A minibinder against the sulfurtransferase subunit TusB

The starting design is an 88-residue helical minibinder, and its target is the sulfurtransferase complex subunit TusB from a Pseudomonadales bacterium.

Target: MSTLHIINKQLPAQGLSACLRVMRPGDAILLIEDGVYLCATEPIAALPDTVHCHVLQEDLQARGLALPVAADNCQMVNYTGFVTLVCSHSRSLGWC

Starting design: MSREELIRRIRRLAKEFLEEAKEEASKSEDSTDYEEAEKRVEIAEKFIDEFEKLIKKGASEETLESIAEGLQILFRRFFKNKYLKLLQ

Computed backbone of the complex, before any changes:
């Protein structure tokens, strides 16, 4: 069983830490809407290699953001990638 | 909701998504608007393809519910007024 963790808002540090604590190997993070601001934060930058973080390109562009160089653990996906992520995990869990 | 009802709901939502995207593409007179509508057609077609494969593989109700939620996120984002009518 694998979970796609969808984050659509800026979470405070304690909220993001709670999400990271429940992640298991094979889980992924998808940042959409205002959650895309998290991609440059320390908890995301410190993710282990066993956890993949994705950020929706269209939501970065809508906010005038580019993926920072320091966000090596975050990979941009477009809407087609969104579909692939949703369909390739056993479930999706929203953090709103 | 039974597995069969959930599958029918997802198929209906995906069909409405595809039909709305195709309608926008056929009405577009601007190359930018046409490109946007065509991308939405591609998204809908990919979603349908992936969803039907998962049905054949016996995807659980939990997986299908998550797929329905993902489809609703995109449909609401692209076609908000049409999506709200489908909830009635």
């Amino acid at each position: 069983m694998s979970t796609l963790h969808i984050i659509n808002k800026q979470l405070p540090a304690q909220g993001l830490s709670a999400c990271l604590r429940v992640m298991r190997p094979g889980d992924a993070i998808l940042l959409i809407e205002d959650g895309v601001y998290l991609c440059a934060t320390e908890p995301i930058a410190a993710l282990p290699d066993t956890v993949h973080c994705h950020v929706l390109q269209e939501d970065l562009q809508a906010r005038g953001l580019a993926l920072p160089v320091a966000a090596d653990n975050c990979q941009m996906v477009n809407y087609t990638g969104f579909v692939t992520l949703v369909c390739s995990h056993s479930r999706s869990l929203g953090w709103c | 909701m039974s597995r069969e009802e959930l599958i029918r709901r997802i198929r209906r939502l995906a069909k409405e998504f595809l039909e709305e995207a195709k309608e926008e593409a056929s009405k577009s007179e601007d190359s930018t608007d046409y490109e946007e509508a065509e991308k939405r057609v591609e998204i809908a077609e990919k979603f349908i393809d992936e969803f039907e494969k998962l049905i054949k593989k016996g995807a659980s109700e939990e997986t299908l519910e998550s797929i329905a939620e993902g489809l609703q996120i995109l449909f609401r984002r692209f076609f908000k007024n049409k999506y709200l009518k489908l909830l009635q």

All structures and binding outcomes here are predictions, with no measurement behind them.

The binder meets the target with its second and third helices. Helix 2 lays Ile43, Lys46, Phe47, Glu50 and Leu54 along the target helix that runs from Tyr79 to Cys87. On helix 3, Ile73, Leu74 and Phe78 cover the target's Tyr79 and Phe82, while Arg77 reaches its Glu33 and Asp59. Earlier in that helix, Glu62, Thr63 and Ser66 meet the target's Ser90, Arg91 and Ser92. Each mutant is made from, and compared with, the best design so far, called the working design.

1. Ile43→Thr with Arg77→Ala is predicted to destabilize the complex severely, and no reliable pose emerges. In the working design, both residues lie against the target's Tyr79, and Arg77 also hydrogen-bonds to it and forms salt bridges with Glu33 and Asp59. Alanine cannot supply these polar bonds and threonine offers less nonpolar surface, so either replacement could be responsible.

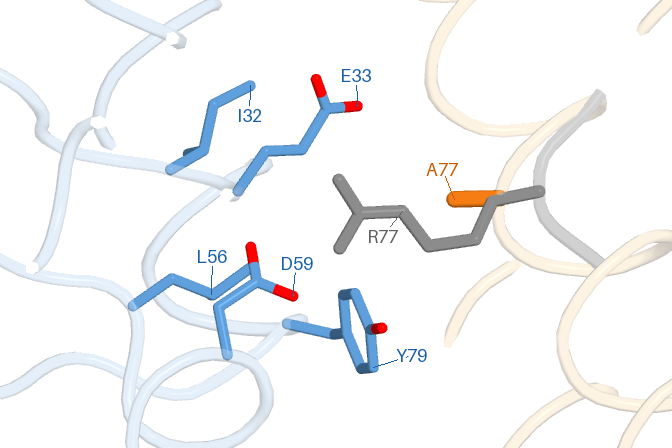
Arg77→Ala, laid onto the working design's pose near Glu33, Asp59 and Tyr79, with the old side chain gray, the new one orange and target residues blue. Each close-up shows one of several predicted models, with close polar atoms joined by dashes; some don't hold up in repeat predictions, and the text doesn't count them.

2. Thr63→Leu with Arg77→Ala gives a far worse prediction than the working design, with no settled binding mode. Leucine lacks the hydroxyl with which Thr63 bonds to the backbone of the target's Ser90. The loss of Arg77 is common to both mutants so far, which makes it a suspect without isolating it.

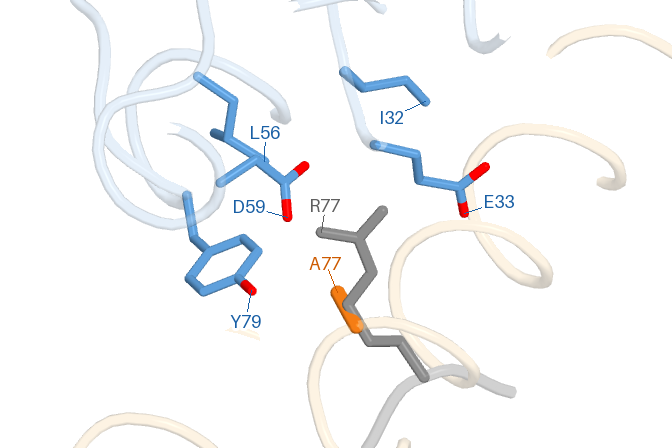
Arg77→Ala beside the target's Glu33, Asp59 and Tyr79.

3. The Phe75→Tyr mutant is expected to bind about as well as the working design and is not kept. Neither ring at this helix 3 position makes lasting contact with the target, so the added hydroxyl presumably has little to act on.

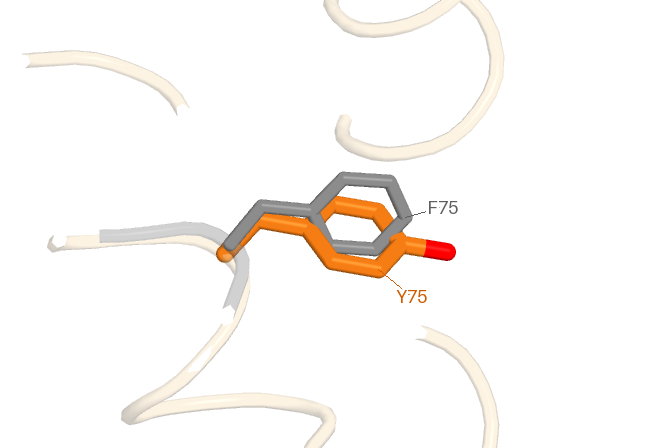
Phe75→Tyr, with no target residue near enough to be drawn.

4. Incorporating Glu50→Arg and Phe78→Tyr sharply reduces predicted affinity and leaves the pose uncertain. Glu50 originally rests on the target's Cys87, and Phe78 on its Tyr79. One replacement reverses a charge and the other makes an interface ring more polar, but their effects cannot be separated.

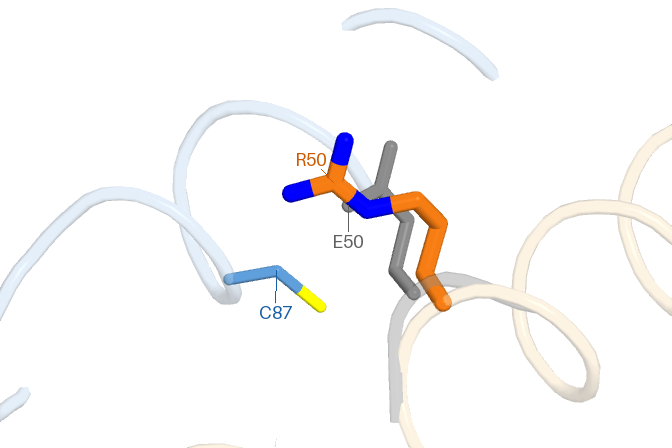
Glu50→Arg, laid onto the working design's pose next to the target's Cys87.

5. The binder bearing Phe47→Met is modelled to hold the target less well than the working design. Methionine still touches the target's Val83, and the binder's Ile67 and Leu71 gain contacts on the same target helix. However, Glu62 loses its salt bridge to the target's Arg91, and Thr63 its bond to the Ser90 backbone. Exchanging a rigid ring for a flexible chain may shift how the whole binder sits.

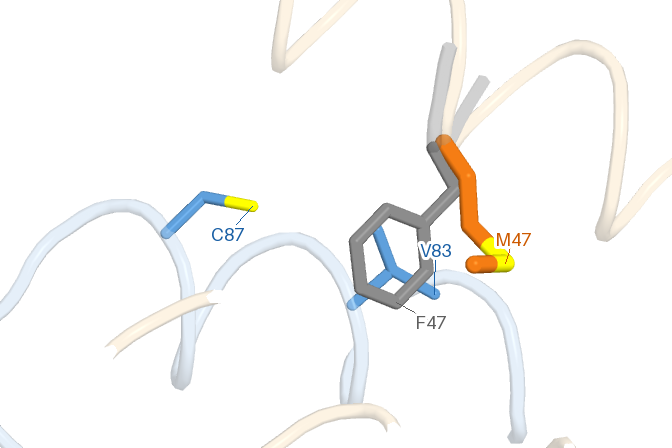
Phe47→Met with the target's Val83 and Cys87.

6. The combined Glu50→Gly and Arg77→Gln change badly hurts predicted binding, and the binder cannot be placed with confidence. Glycine removes the side chain that meets the target's Cys87 and tends to weaken helices. Glutamine can donate hydrogen bonds but has no charge to pair with the target's Glu33 and Asp59. Both may contribute.

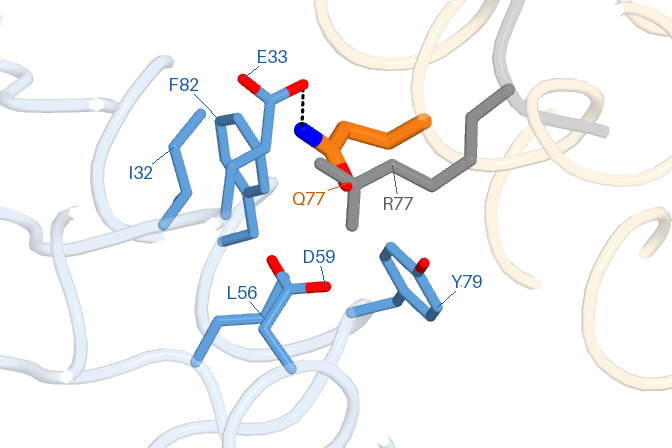
Arg77→Gln among the target's Glu33, Asp59, Tyr79 and Phe82.

7. Phe47→Tyr with Leu74→Gly greatly destabilizes the modelled complex, leaving no trustworthy pose. Phe47 normally covers the target's Val83, and Leu74 its Tyr79 and Phe82. Adding a hydroxyl and deleting a side chain could each disturb this hydrophobic patch.

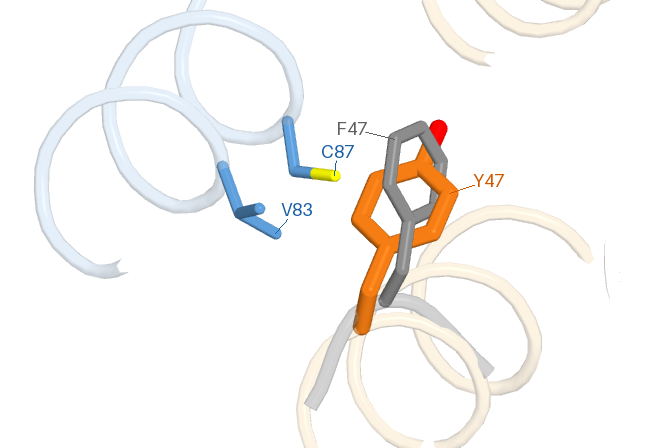
Phe47→Tyr, laid onto the working design's pose by the target's Val83 and Cys87.

8. Against the working design, Glu50→Ser is computed to be much worse, with no well-defined complex. This replacement stands alone, so position 50 matters in its own right. Serine may be too short to cover the target's Cys87, but that modest contact hardly explains so large a loss; glutamate's charge or its support of the helix may also count.

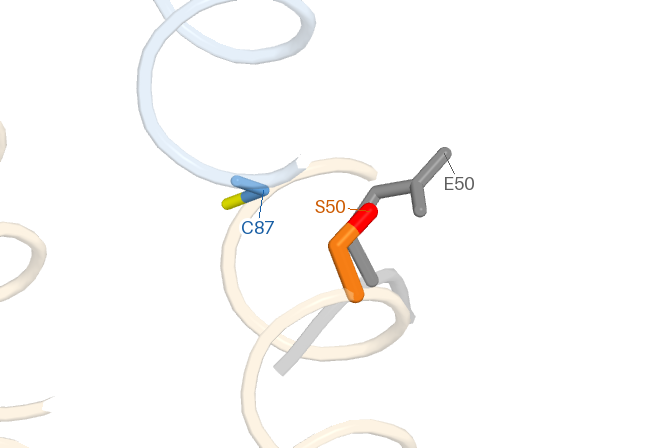
Glu50→Ser beside the target's Cys87.

9. The Leu74→Val mutant is expected to bind far more weakly, and its placement is unresolved. Valine is still hydrophobic, but it is shorter and branches close to the backbone, which suits a helix less well. It probably cannot fill the space that leucine occupies against the target's Tyr79 and Phe82.

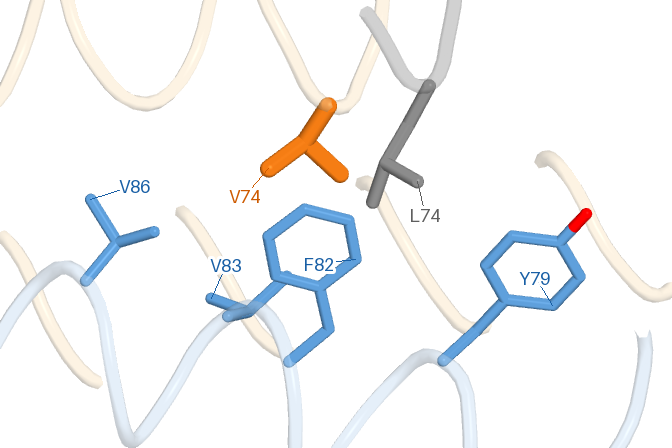
Leu74→Val facing the target's Tyr79, Phe82, Val83 and Val86.

10. Incorporating Ile43→Tyr lowers predicted affinity steeply and yields no dependable pose. Isoleucine provides a compact nonpolar surface for the target's Tyr79. A large, flat ring with a polar tip plausibly does not fit the same space.

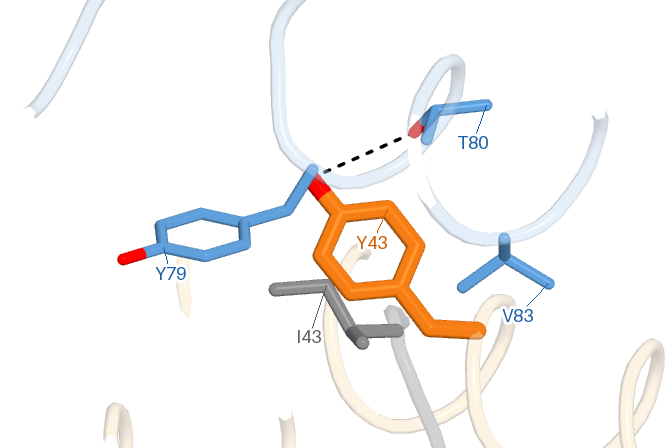
Ile43→Tyr near the target's Tyr79, Thr80 and Val83.

11. The binder bearing Leu74→Asn is predicted to adhere much less well than the working design, again without a clear pose. Asparagine branches like leucine but presents a polar amide to the target's Tyr79 and Phe82. Together with the valine mutant, this suggests that the site needs both reach and nonpolar character.

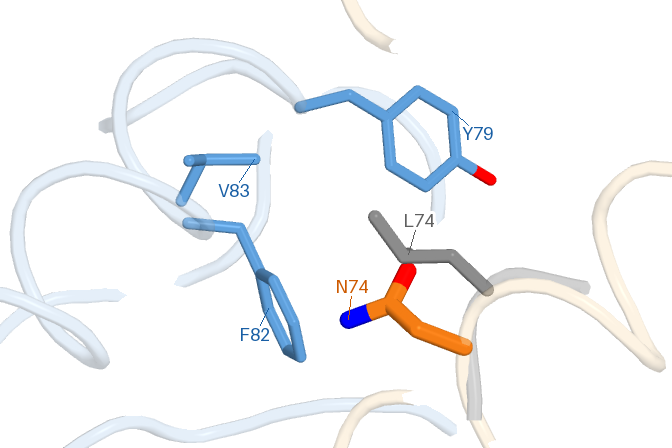
Leu74→Asn, laid onto the working design's pose against the target's Tyr79, Phe82 and Val83.

12. The Lys46→Ile and Phe47→Val change is very harmful to computed binding, and no convincing arrangement is found. Lys46 lies across the target's Thr80 and Val83 and hydrogen-bonds to Thr84, with Phe47 alongside on Val83. Shorter, β-branched residues at both positions may leave this surface poorly covered, though neither can be singled out.

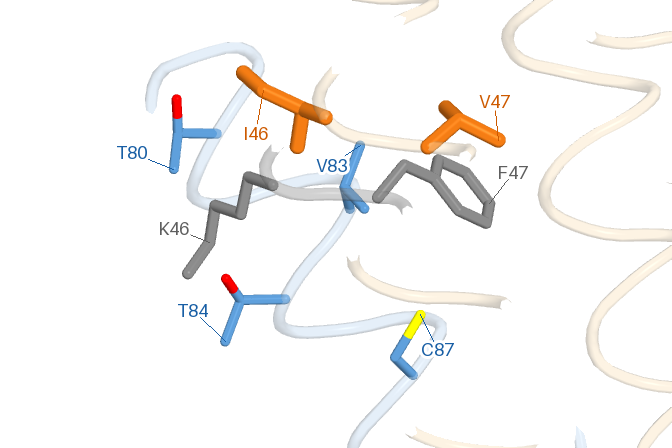
Lys46→Ile and Phe47→Val opposite the target's Thr80, Val83, Thr84 and Cys87.

13. Glu69→Leu is predicted to stabilize the complex greatly, and this mutant becomes the working design. The glutamate, on helix 3, has no persistent target contact, and leucine only grazes the target's Ile6 and Ser92. Elsewhere, the binder's Phe47 now reaches Val86, Thr63 adds a backbone-to-backbone hydrogen bond with Ser90, and Ser66 gains a hydrogen bond to Ser92. Leucine's own contacts seem too light to explain the gain; removing a charge beside the nonpolar Ile6 may let the helix seat better.

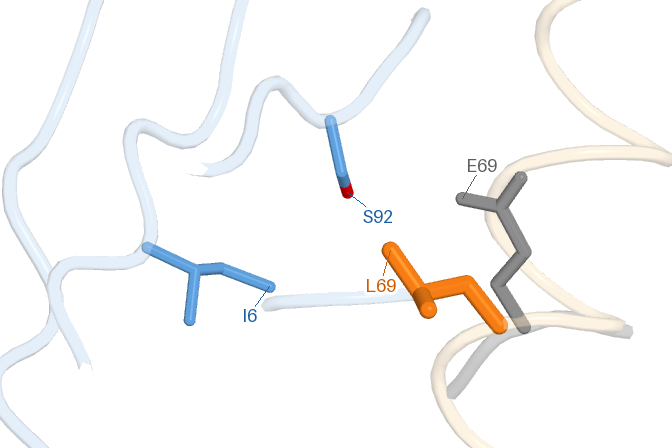
Glu69→Leu beside the target's Ile6 and Ser92.

14. Ile10→Val with Ser66→Gly gives a better prediction than the working design, and both replacements are carried forward. Position 10, on helix 1, stays clear of the target. Glycine gives up serine's contact with the target's Arg91 and hydrogen bond to Ser92, and only brushes Val86 and Ser92. The binder's Leu69 now rests on Ser92 and Ile73 reaches Ile6, although Lys46 loses its bond to Thr84. Glycine may allow a closer approach, but a contribution from Val10 cannot be excluded.

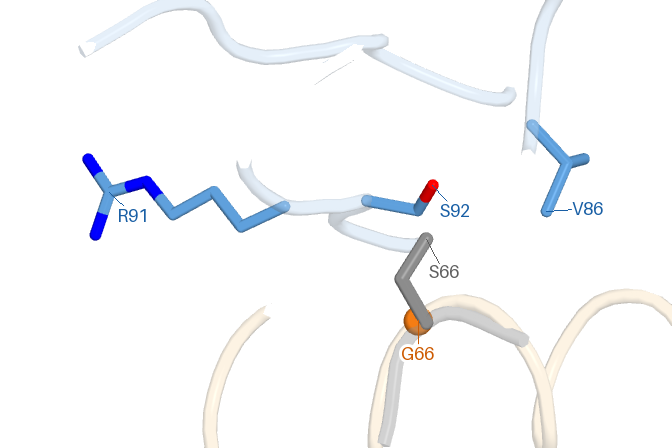
Ser66→Gly near the target's Val86, Arg91 and Ser92.

15. The mutant with Lys46→Glu and Gly70→Ala is expected to bind more weakly than the working design. Glutamate hydrogen-bonds to the target's Thr80 but lacks lysine's contact with Val83. Alanine presses on the target's Phe82 and Val86, which glycine scarcely touches, while the binder's Ile73 leaves Phe82 and Glu62 leaves Arg91. The added methyl may prop the helices apart, though the charge reversal could also be the cause.

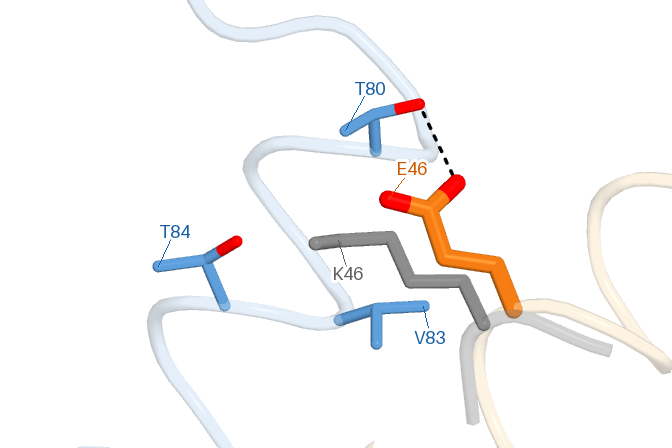
Lys46→Glu with the target's Thr80, Val83 and Thr84.

16. Incorporating Ile43→Thr and Lys46→Glu reduces predicted affinity. Threonine keeps the contact with the target's Tyr79, glutamate touches Thr80 and Val83 and bonds to Thr80, and the binder's Phe47 gains Phe82. The contacts therefore do not explain the decline. Lys46→Glu has now appeared in successive weaker mutants, but never alone.

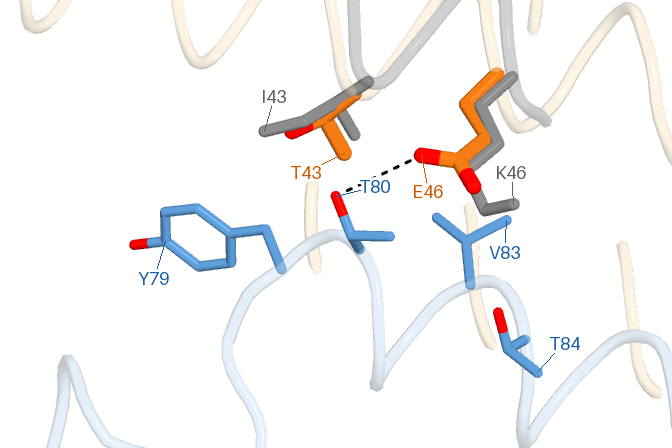
Lys46→Glu and Ile43→Thr along the target's Tyr79, Thr80, Val83 and Thr84.

17. The binder bearing Thr63→Phe and Gly70→Ala is modelled to grip the target less well than the working design. Phenylalanine lies on the target's Cys87 and Ser90 and keeps the backbone-to-backbone bond, but loses threonine's side-chain bond to the Ser90 backbone. Alanine again meets the target's Phe82 and Val86. The extra packing apparently fails to offset the lost bond, crowding at position 70, or both.

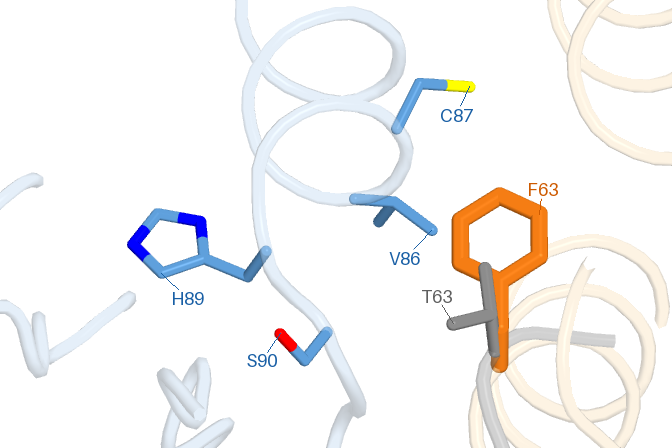
Thr63→Phe by the target's Val86, Cys87, His89 and Ser90.

18. The Phe47→Ile change hurts predicted binding considerably. Phenylalanine spans the target's Val83, Val86 and Cys87, whereas isoleucine reaches only Val83. As with methionine, hydrophobicity alone seems insufficient, and the breadth of the ring is the likely difference.

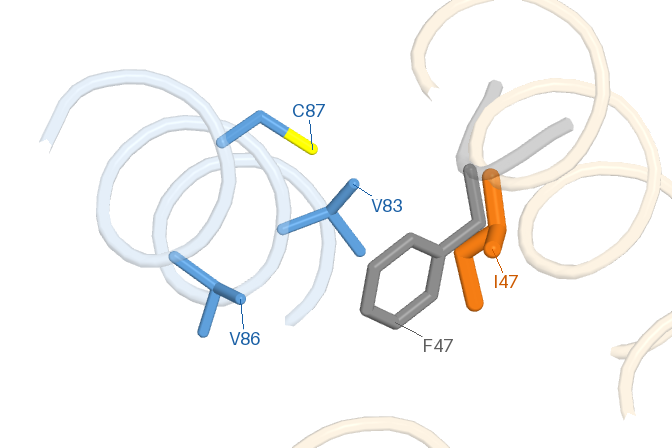
Phe47→Ile opposite the target's Val83, Val86 and Cys87.

The best design overall is mutant 14, which carries Ile10→Val, Ser66→Gly and Glu69→Leu. It is predicted to bind far better than the starting design, and its interface is modelled with confidence.

Final design: MSREELIRRVRRLAKEFLEEAKEEASKSEDSTDYEEAEKRVEIAEKFIDEFEKLIKKGASEETLEGIALGLQILFRRFFKNKYLKLLQ

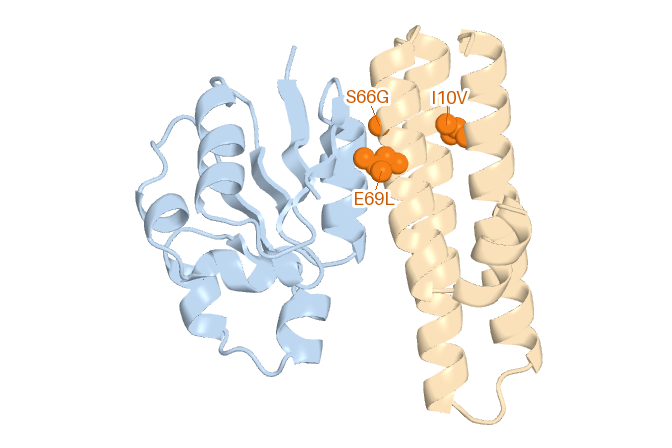
The whole final complex, with the target pale blue, the binder pale orange and side chains that differ from the start as orange spheres.

The predictions favor a binder that covers the target's Tyr79–Cys87 helix with closely fitted side chains: Ile43 on Tyr79, Phe47 across Val83, Val86 and Cys87, Leu74 against Tyr79 and Phe82, and Glu50 at Cys87. The binder's Leu54, Ile73 and Phe78 extend this packing. Near the target's Ile6 and Ser92, leucine is strongly preferred to glutamate at binder position 69.

Polar bonds border this patch. The binder's Thr63 bonds to the target's Ser90 backbone, Arg77 engages Asp59 and Tyr79, and in the final design Arg76 pairs with Glu33. The predictions also lean toward keeping Thr63, Arg77, Lys46 and glycines at 66 and 70, although these positions are tested only in paired replacements.

The changes to avoid, by these predictions, are a bulky ring at binder position 43, loss of the ring at 47, serine at 50, and a shorter or polar residue at 74. A new contact is no guarantee of improvement, since several mutants gain one and are still predicted to bind less well.